# Nanobody design against an HD domain-containing protein

The target is an HD domain-containing protein from the Terrabacteria group.

Target sequence: MKIPLLEFPLTGRTFDAFKLAREAHRGQVDRAGDPYILHPVYVANLAYRLTKDQADWENYVCAALLHDTVEDTKITLEDLEKSFPKEVTEAVRLLTHSPGKSYLDYVRSIRKSGNSVALMVKFCDLIHNSNLSRLPKVTAGDRKRVEKYKKAKAILAGEM

Starting nanobody, numbered sequentially rather than by an antibody scheme: EVQLVESGGGLVQPGGSLRLSCTTSTSLDRLVRMGWYRQAPGKQRELVASILNFGVTLYADSMKGRFTISRDNARNTVFLEMNNLTTEDTAVYYCNAIRIDLDLDANDYWGQGTQVTVSS

The predicted pose of the binder on its target:
Amino acid sequence: MKIPLLEFPLTGRTFDAFKLAREAHRGQVDRAGDPYILHPVYVANLAYRLTKDQADWENYVCAALLHDTVEDTKITLEDLEKSFPKEVTEAVRLLTHSPGKSYLDYVRSIRKSGNSVALMVKFCDLIHNSNLSRLPKVTAGDRKRVEKYKKAKAILAGEM
Amino acid sequence: EVQLVESGGGLVQPGGSLRLSCTTSTSLDRLVRMGWYRQAPGKQRELVASILNFGVTLYADSMKGRFTISRDNARNTVFLEMNNLTTEDTAVYYCNAIRIDLDLDANDYWGQGTQVTVSS
């Protein structure tokens, strides 16, 4: 079983975000059969690499760690608001895809928000999700998802 | 391997403007982030501005309103427009790029730097 490597500093907030995400995703696996927590950690590691020289880098890392917690677990936005600043919780709200909205419309909502934290996290999320090489076997369904993610990247870039 | 070549530095009077250019040896679409850093004598290198390959720009707080980062994909070039320059802006300016490889590792590339001198 693969274990996440944290490539960002552990502060009070980043430690709390990692701990919450790890517990919330406990028992979940990704399409490659790895612990699901590896995905938020990858997204956070990349977000850190891209923002580490900014004063507000913690907001990006925390939002990355938490970005699937409301969507994929029992954690609510109200739960997050107890422990994290609005810069983080607003980004997680924008990153949470509701069942009644098409995926591409959800991505358009993030682009229109102008929220730098949500935009950065979604960009990092799409980089990880578009990487077919991490799958042990690539199916036709996997290739369809990658084409959807290609459209999503274009929407974030303002090209659609 | 990504090569970065800066240009546009020079001597300018206080209140003046300069545009720095950074041309890359690869398509900007292969680079997830481009940035400008600067280093004044005796100081640490500091971020000035960055731009992601989907166009979001991020600025150091001290640079807001005076500096603009932009990109021209057709020319593989990133620009830094600097306005209202003061002697405090005197530094070597470096272009930086980050590329994600197929193993999802991030690799940094740096130019050689271009000198900006703001003096009467």

All structures and effects on binding described here come from computational prediction, not laboratory measurement.

## CDR2 and CDR3 against the target's helices

Round 1 makes the binder swap Phe54→Tyr in CDR2, where the phenylalanine rests against target Leu119, Phe123, Leu156 and Ala157. Relative to the starting design, the predicted association becomes far weaker. The variant has no reliable pose, so its contacts are unknown. The added hydroxyl may be too long or too polar for this hydrophobic patch. The starting design remains the current lead.

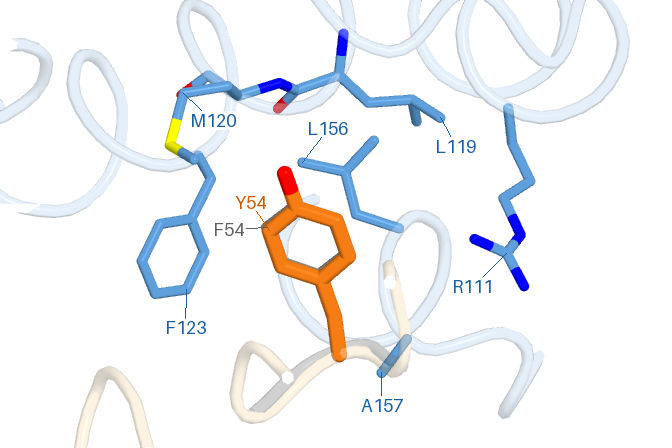
Phe54→Tyr beside target Leu119, Phe123, Leu156 and Ala157, with the old side chain gray, the new one orange and target residues blue. In every panel, a dashed line is a polar contact in that particular model; the discussion ignores those that don't recur across predictions.

Round 2 tries Ala106→Ser in CDR3. The alanine lies against target Arg49 and hydrogen-bonds to it through the backbone. Edited this way, the binder is predicted to bind about as strongly, and the swap is dropped. Serine only grazes Arg49, and the salt bridge from binder Asp108 to that arginine disappears, suggesting that these contacts contribute little here.

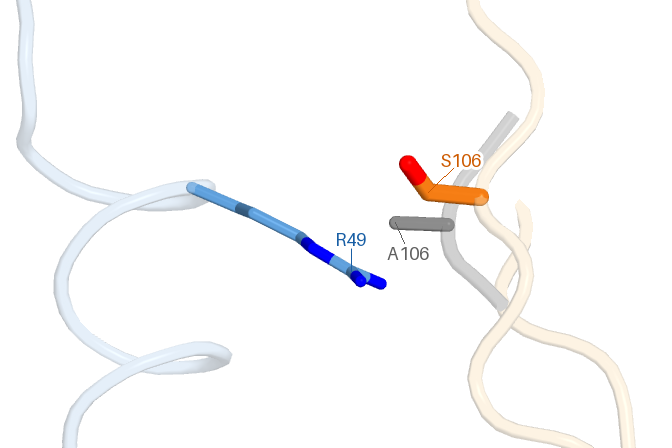
Ala106→Ser beside target Arg49.

Round 3 introduces Asp105→Arg/Asp108→Tyr. Asp105 has no steady partner, while Asp108 forms the salt bridge with target Arg49. This binder outperforms the current lead in the model and replaces it. Arg105 also lacks a steady partner, but Tyr108 hydrogen-bonds to the backbone of Arg49 and leans on target Lys52. The pose shifts: binder Tyr37 loses its hydrogen bond to target Asp53, and binder Phe54 trades target Leu119 for Lys153. The gain could come from either swap or from the resulting reseating.

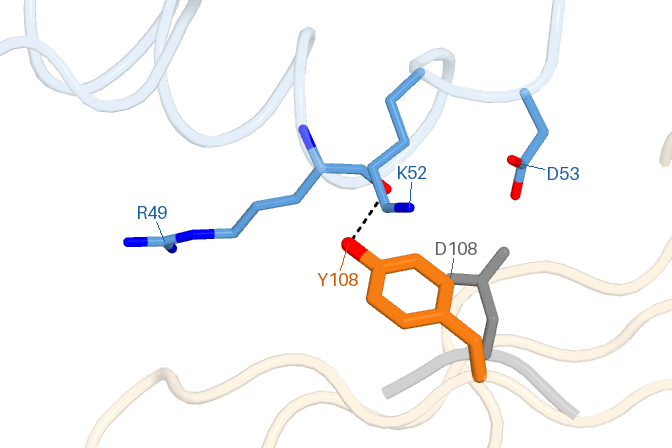
Asp108→Tyr near target Arg49, Lys52 and Asp53, with the old binder laid onto the new pose.

Round 4 makes Phe54→Ile, at a position now touching target Phe123 and Lys153. The swap probably leaves the binder binding more tightly, and it is carried forward. Isoleucine keeps both partners and also reaches target Leu156 and Ala157. The pose shifts again, restoring the bond from binder Tyr37 to target Asp53 and adding one from the backbone of binder Leu102 to target Asn131. A compact, branched side chain seems to fit this patch better than a flat ring.

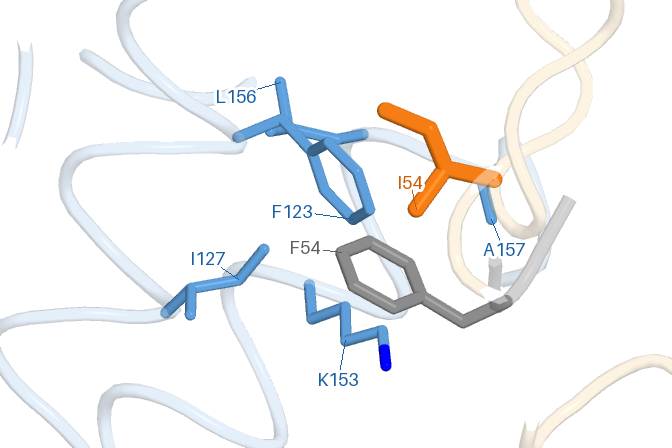
Phe54→Ile among target Phe123, Lys153, Leu156 and Ala157.

## The surface around target Phe123 and Arg49

Round 5 combines Val32→Trp/Ala106→Asp/Tyr108→Asp. The old residues touch target Phe123, Arg49 and Lys52, respectively. In the prediction, this binder ranks far below the current lead and is discarded. Trp32 lies against target Leu46 and Ile127 instead of Phe123, neither aspartate finds a steady partner, and binder Leu102 loses its bond to target Asn131. The bulky ring, the added charges or both may be responsible. Evidently, placing an acid near a basic residue does not guarantee a salt bridge.

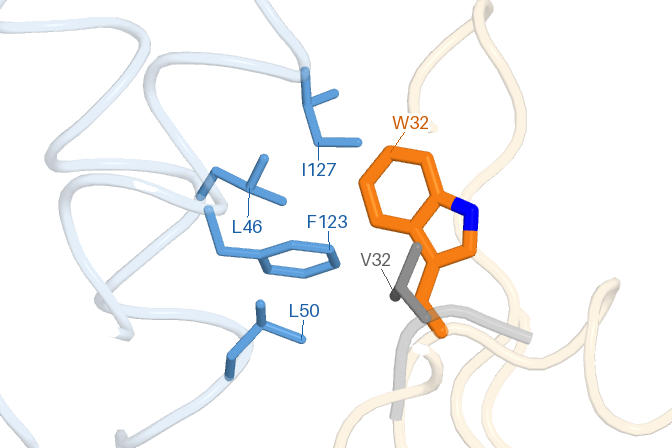
Val32→Trp near target Leu46, Leu50, Phe123 and Ile127.

Round 6 tests Asn53→Tyr/Ile98→Glu. Binder Asn53 sits against target Phe123, and Ile98 against target Leu50. Modeling suggests a large loss of affinity, so the current lead stands. Tyr53 keeps Phe123, adds target Lys153 and Ala157, and hydrogen-bonds to target Glu159. Glu98, however, leaves Leu50 and merely brushes target Arg49, while binder Tyr37 parts from target Asp53. Putting a charge beside a leucine is plausibly costly, although the tyrosine could also be displacing the binder.

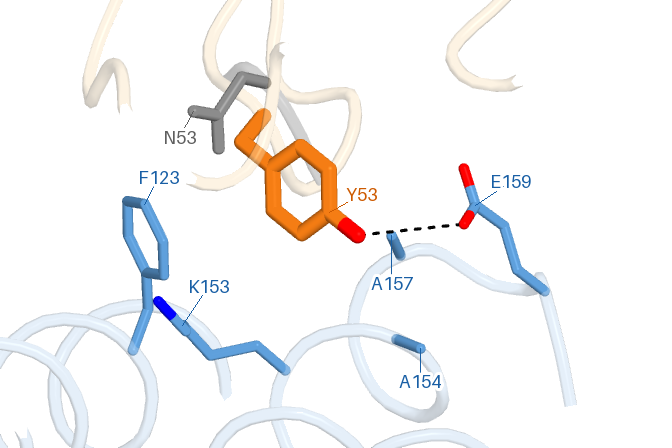
Asn53→Tyr near target Phe123, Lys153, Ala157 and Glu159.

Round 7 makes Ile54→Arg/Leu58→Lys/Leu104→Tyr. Ile54 occupies the patch around target Phe123, and Leu58 touches target Gln54. Leu104 meets target His128 and bonds to target Arg49 through its backbone. The swaps greatly weaken the predicted association and are rejected. The model cannot place this variant with confidence. Arginine in the hydrophobic patch is a natural suspect, but its effect cannot be separated from the other two.

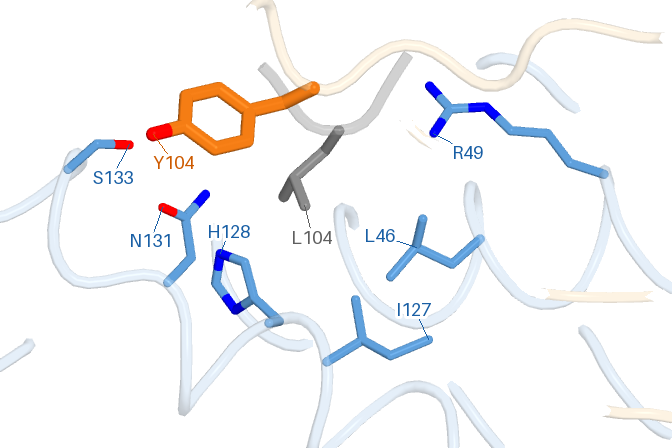
Leu104→Tyr near target Arg49, Ile127, His128 and Asn131, with the variant laid onto the earlier design's pose.

## The CDR3 rim and the flank of CDR2

Round 8 tries Leu58→Val/Leu104→Glu/Arg105→Thr. The two leucines have the contacts just described, and Arg105 scarcely reaches target Arg49. The edited binder is expected to bind about as strongly as the current lead, which is retained. Val58 still touches target Gln54, and Thr105 has no steady partner. Glu104 preserves the backbone bond to Arg49 and hydrogen-bonds to target His128. Position 104 appears to accept a charge, perhaps because polar partners lie within reach.

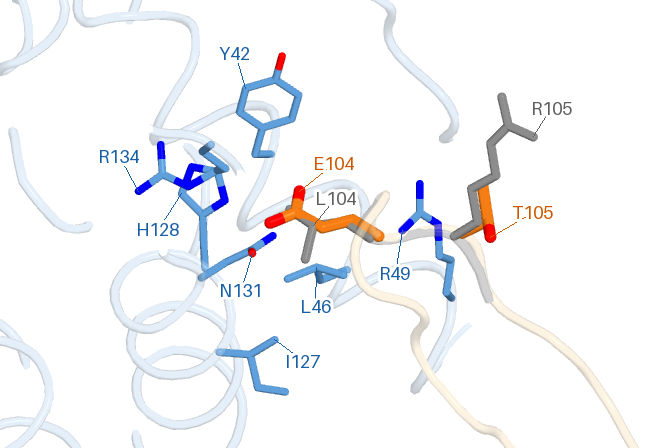
Leu104→Glu/Arg105→Thr near target Tyr42, Arg49, His128 and Asn131.

Round 9 introduces Leu52→Phe/Val56→Gly. Binder Leu52 contacts target Met120 and Phe123, and Val56 contacts target Leu119. This binder falls far short of the current lead in the model and is set aside. Phe52 keeps only Met120, and glycine makes no steady contact. Binder Arg33 gains a salt bridge to target Asp53 but stops resting on target Leu50, and binder Asp29 approaches the like charge of target Glu159. Lost hydrophobic packing and a more flexible loop could both contribute.

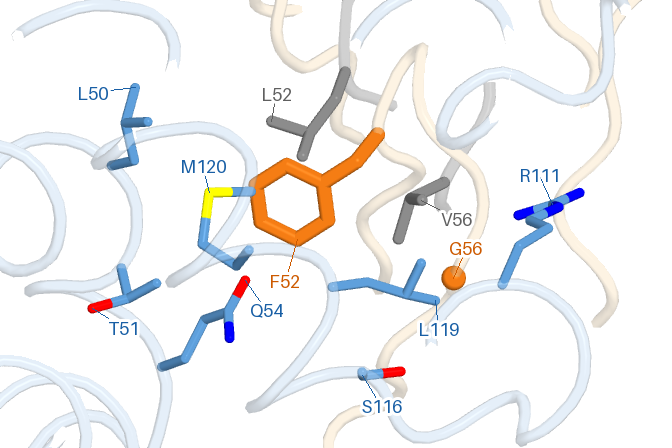
Leu52→Phe/Val56→Gly near target Leu50, Ser116, Leu119 and Met120.

Round 10 tests Leu102→Gln/Tyr108→Gln. The leucine's backbone bonds to target Asn131, and the tyrosine leans on target Lys52. The pair probably leaves binding about as tight, and neither swap is kept. Gln102 only skims target Asn131 and Ser133, and Gln108 hardly touches Lys52. Binder Leu104 loses its bond to target Arg49 but meets target Tyr42. This rim seems able to exchange contacts at little cost.

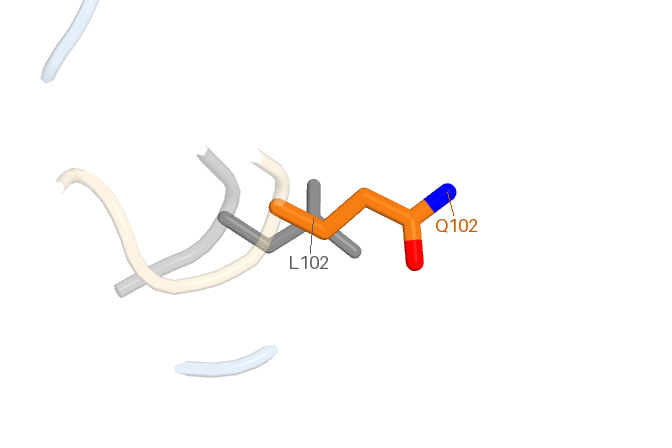
Leu102→Gln, with no target residue close enough to be drawn.

Round 11 combines Leu52→Phe/Leu104→Ile/Tyr108→Trp. Binder Leu52 lies against target Met120 and Phe123, Leu104 contacts target Arg49 and His128, and Tyr108 touches target Lys52. The variant likely ranks below the current lead as a binder and is dropped. Ile104 keeps the backbone bond to Arg49 and meets target Tyr42, Ile127 and Asn131, while Trp108 stays on Lys52. Phe52 touches target Leu50 and Met120 but again misses Phe123, and binder Arg33 again stops resting on Leu50. The repetition hints that a ring fits position 52 poorly, though it is never tested alone.

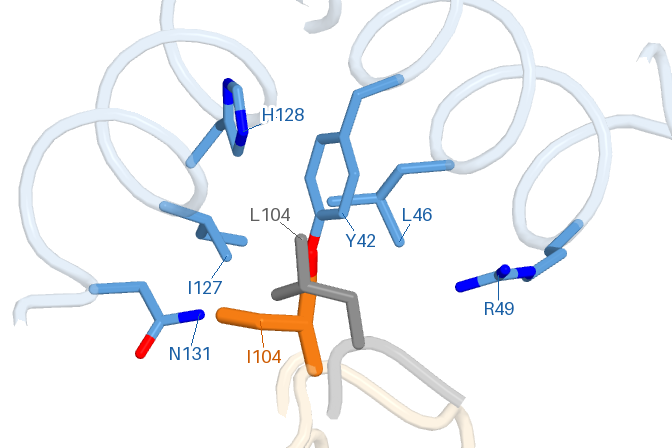
Leu104→Ile near target Tyr42, Arg49, Ile127 and Asn131.

## The hydrophobic face of CDR2

Round 12 makes the single swap Ile54→Ala, where isoleucine contacts target Phe123, Lys153, Leu156 and Ala157. Modeling suggests that the binder loses affinity sharply, so isoleucine stays. Alanine reaches only Phe123 and Leu156. Being nonpolar is apparently not enough here, since the side chain must also fill the space.

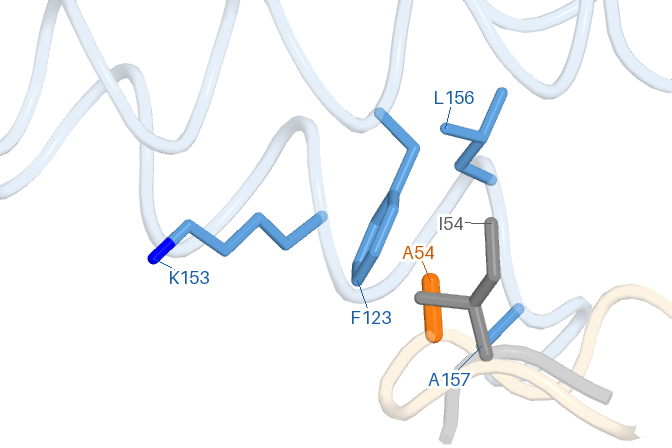
Ala in place of Ile54, among target Phe123, Lys153, Leu156 and Ala157.

Round 13 tries Leu52→Ile/Val56→Leu/Ala106→Ser. Binder Leu52 touches target Met120 and Phe123, Val56 touches target Leu119, and Ala106 touches target Arg49. Together the swaps strengthen the predicted association, and the variant becomes the current lead. Ile52 keeps both partners, the longer Leu56 spans target Ser116, Leu119 and Met120, and Ser106 hydrogen-bonds to Arg49. Binder Ile54 now reaches Leu119, and binder Asn53 bonds to target Lys153. Fuller CDR2 packing is a plausible explanation, since Ser106 alone made little difference in round 2, although that was on a different background.

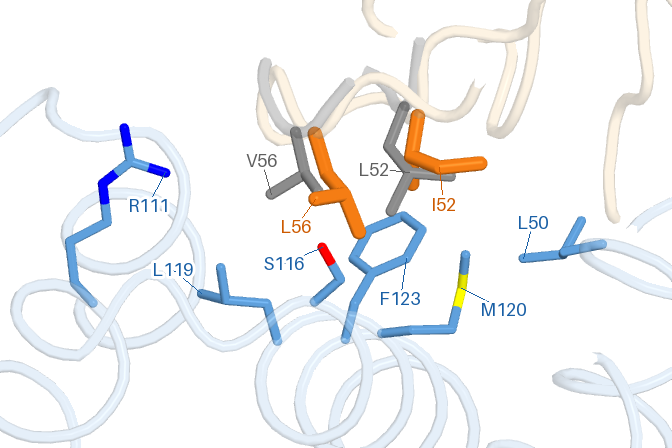
Leu52→Ile/Val56→Leu near target Ser116, Leu119, Met120 and Phe123.

## CDR1 and the outer contacts

Round 14 introduces Val32→Ala/Arg33→Tyr/Leu102→Arg. Val32 touches target Phe123, and Arg33 rests on target Leu50 while bonding to its backbone. The backbone of Leu102 bonds to target Asn131 and Ser133. So edited, the binder is predicted to bind about as strongly, and the current lead is unchanged. Ala32 still meets Phe123, Tyr33 covers Leu50 without the hydrogen bond, and Arg102 keeps the backbone bond to Asn131. Preserved packing may explain the tolerance.

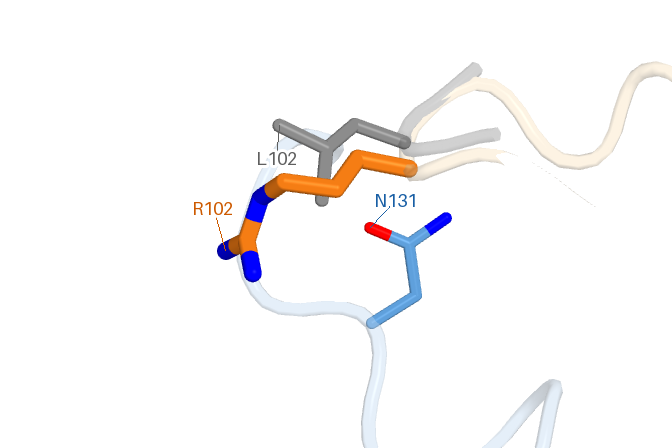
Leu102→Arg beside target Asn131.

Round 15 tests Leu28→Val/Leu102→Gly/Tyr108→Glu. Leu28 has no steady partner, Leu102 makes the same backbone bonds, and Tyr108 now only grazes target Arg49. In the model this binder performs like the current lead and is not adopted. Val28 and Glu108 have no steady contacts, and Gly102 just brushes target Asn131 and Ser133. The hydrogen bonds from binder Asn53 to target Lys153 and from binder Ser106 to Arg49 vanish, while the backbone of binder Leu104 gains one to target Tyr42. Neither lost bond seems essential.

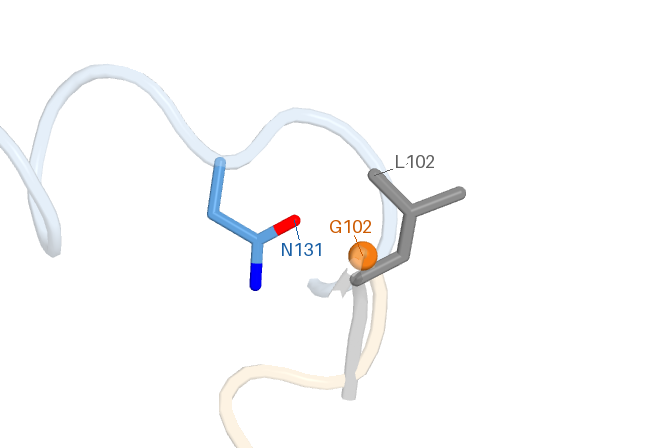
Leu102→Gly beside target Asn131.

Round 16 makes Tyr59→Glu/Ser106→Ile. The tyrosine lightly touches target Gln54, and the serine hydrogen-bonds to target Arg49. The pair probably leaves the binder binding less tightly and is rejected. Glu59 has no steady partner. Ile106 lies against Arg49 without a hydrogen bond, and binder Leu104 loses its backbone bond to that arginine. Extra bulk may crowd the loop, but the new charge at position 59 could also matter.

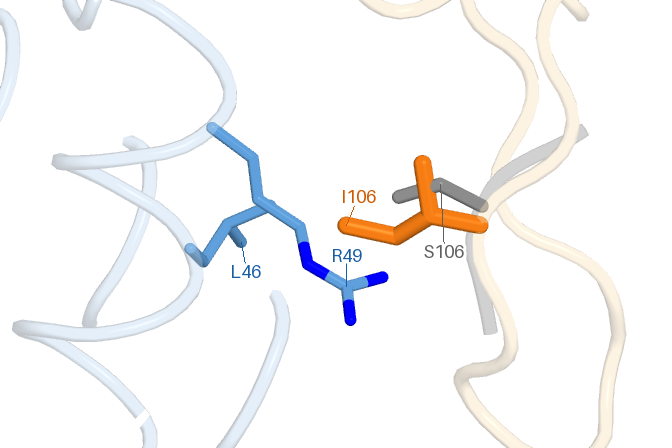
Ser106→Ile near target Leu46 and Arg49.

## What this target wants from a binder

The best design is that of round 13, carrying Leu52→Ile/Phe54→Ile/Val56→Leu/Asp105→Arg/Ala106→Ser/Asp108→Tyr. It is predicted to bind far better than the starting nanobody, with a confidently modeled interface.

Final sequence: EVQLVESGGGLVQPGGSLRLSCTTSTSLDRLVRMGWYRQAPGKQRELVASIINIGLTLYADSMKGRFTISRDNARNTVFLEMNNLTTEDTAVYYCNAIRIDLDLRSNYYWGQGTQVTVSS

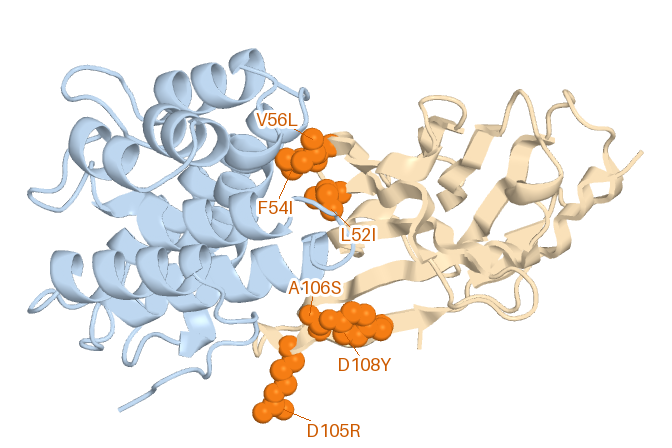
The whole final complex, with the target pale blue, the binder pale orange and the side chains that differ from the start as orange spheres.

Above all, the predictions favor close aliphatic packing of CDR2 against target Leu119, Met120, Phe123, Leu156 and Ala157. Binder position 54 has the clearest preference: isoleucine improves on phenylalanine, whereas tyrosine and alanine are strongly disfavored. Ile52 and Leu56 complete this face, though their support comes from combined swaps.

Beside it, the favored designs cover target Leu50 with binder Ile98 and a sizable residue at 33, and bring framework Tyr37 against target Asp53. A small alanine or serine at binder position 106 suits target Arg49. Binder positions 102, 104, 105 and 108 accept varied side chains, and a salt bridge to Arg49 appears unnecessary.

With the caution due to swaps tested only in groups, the predictions argue against large rings at binder positions 32, 52 and 53, glycine at 56, charge at 54 or 98, and aspartate or isoleucine at 106.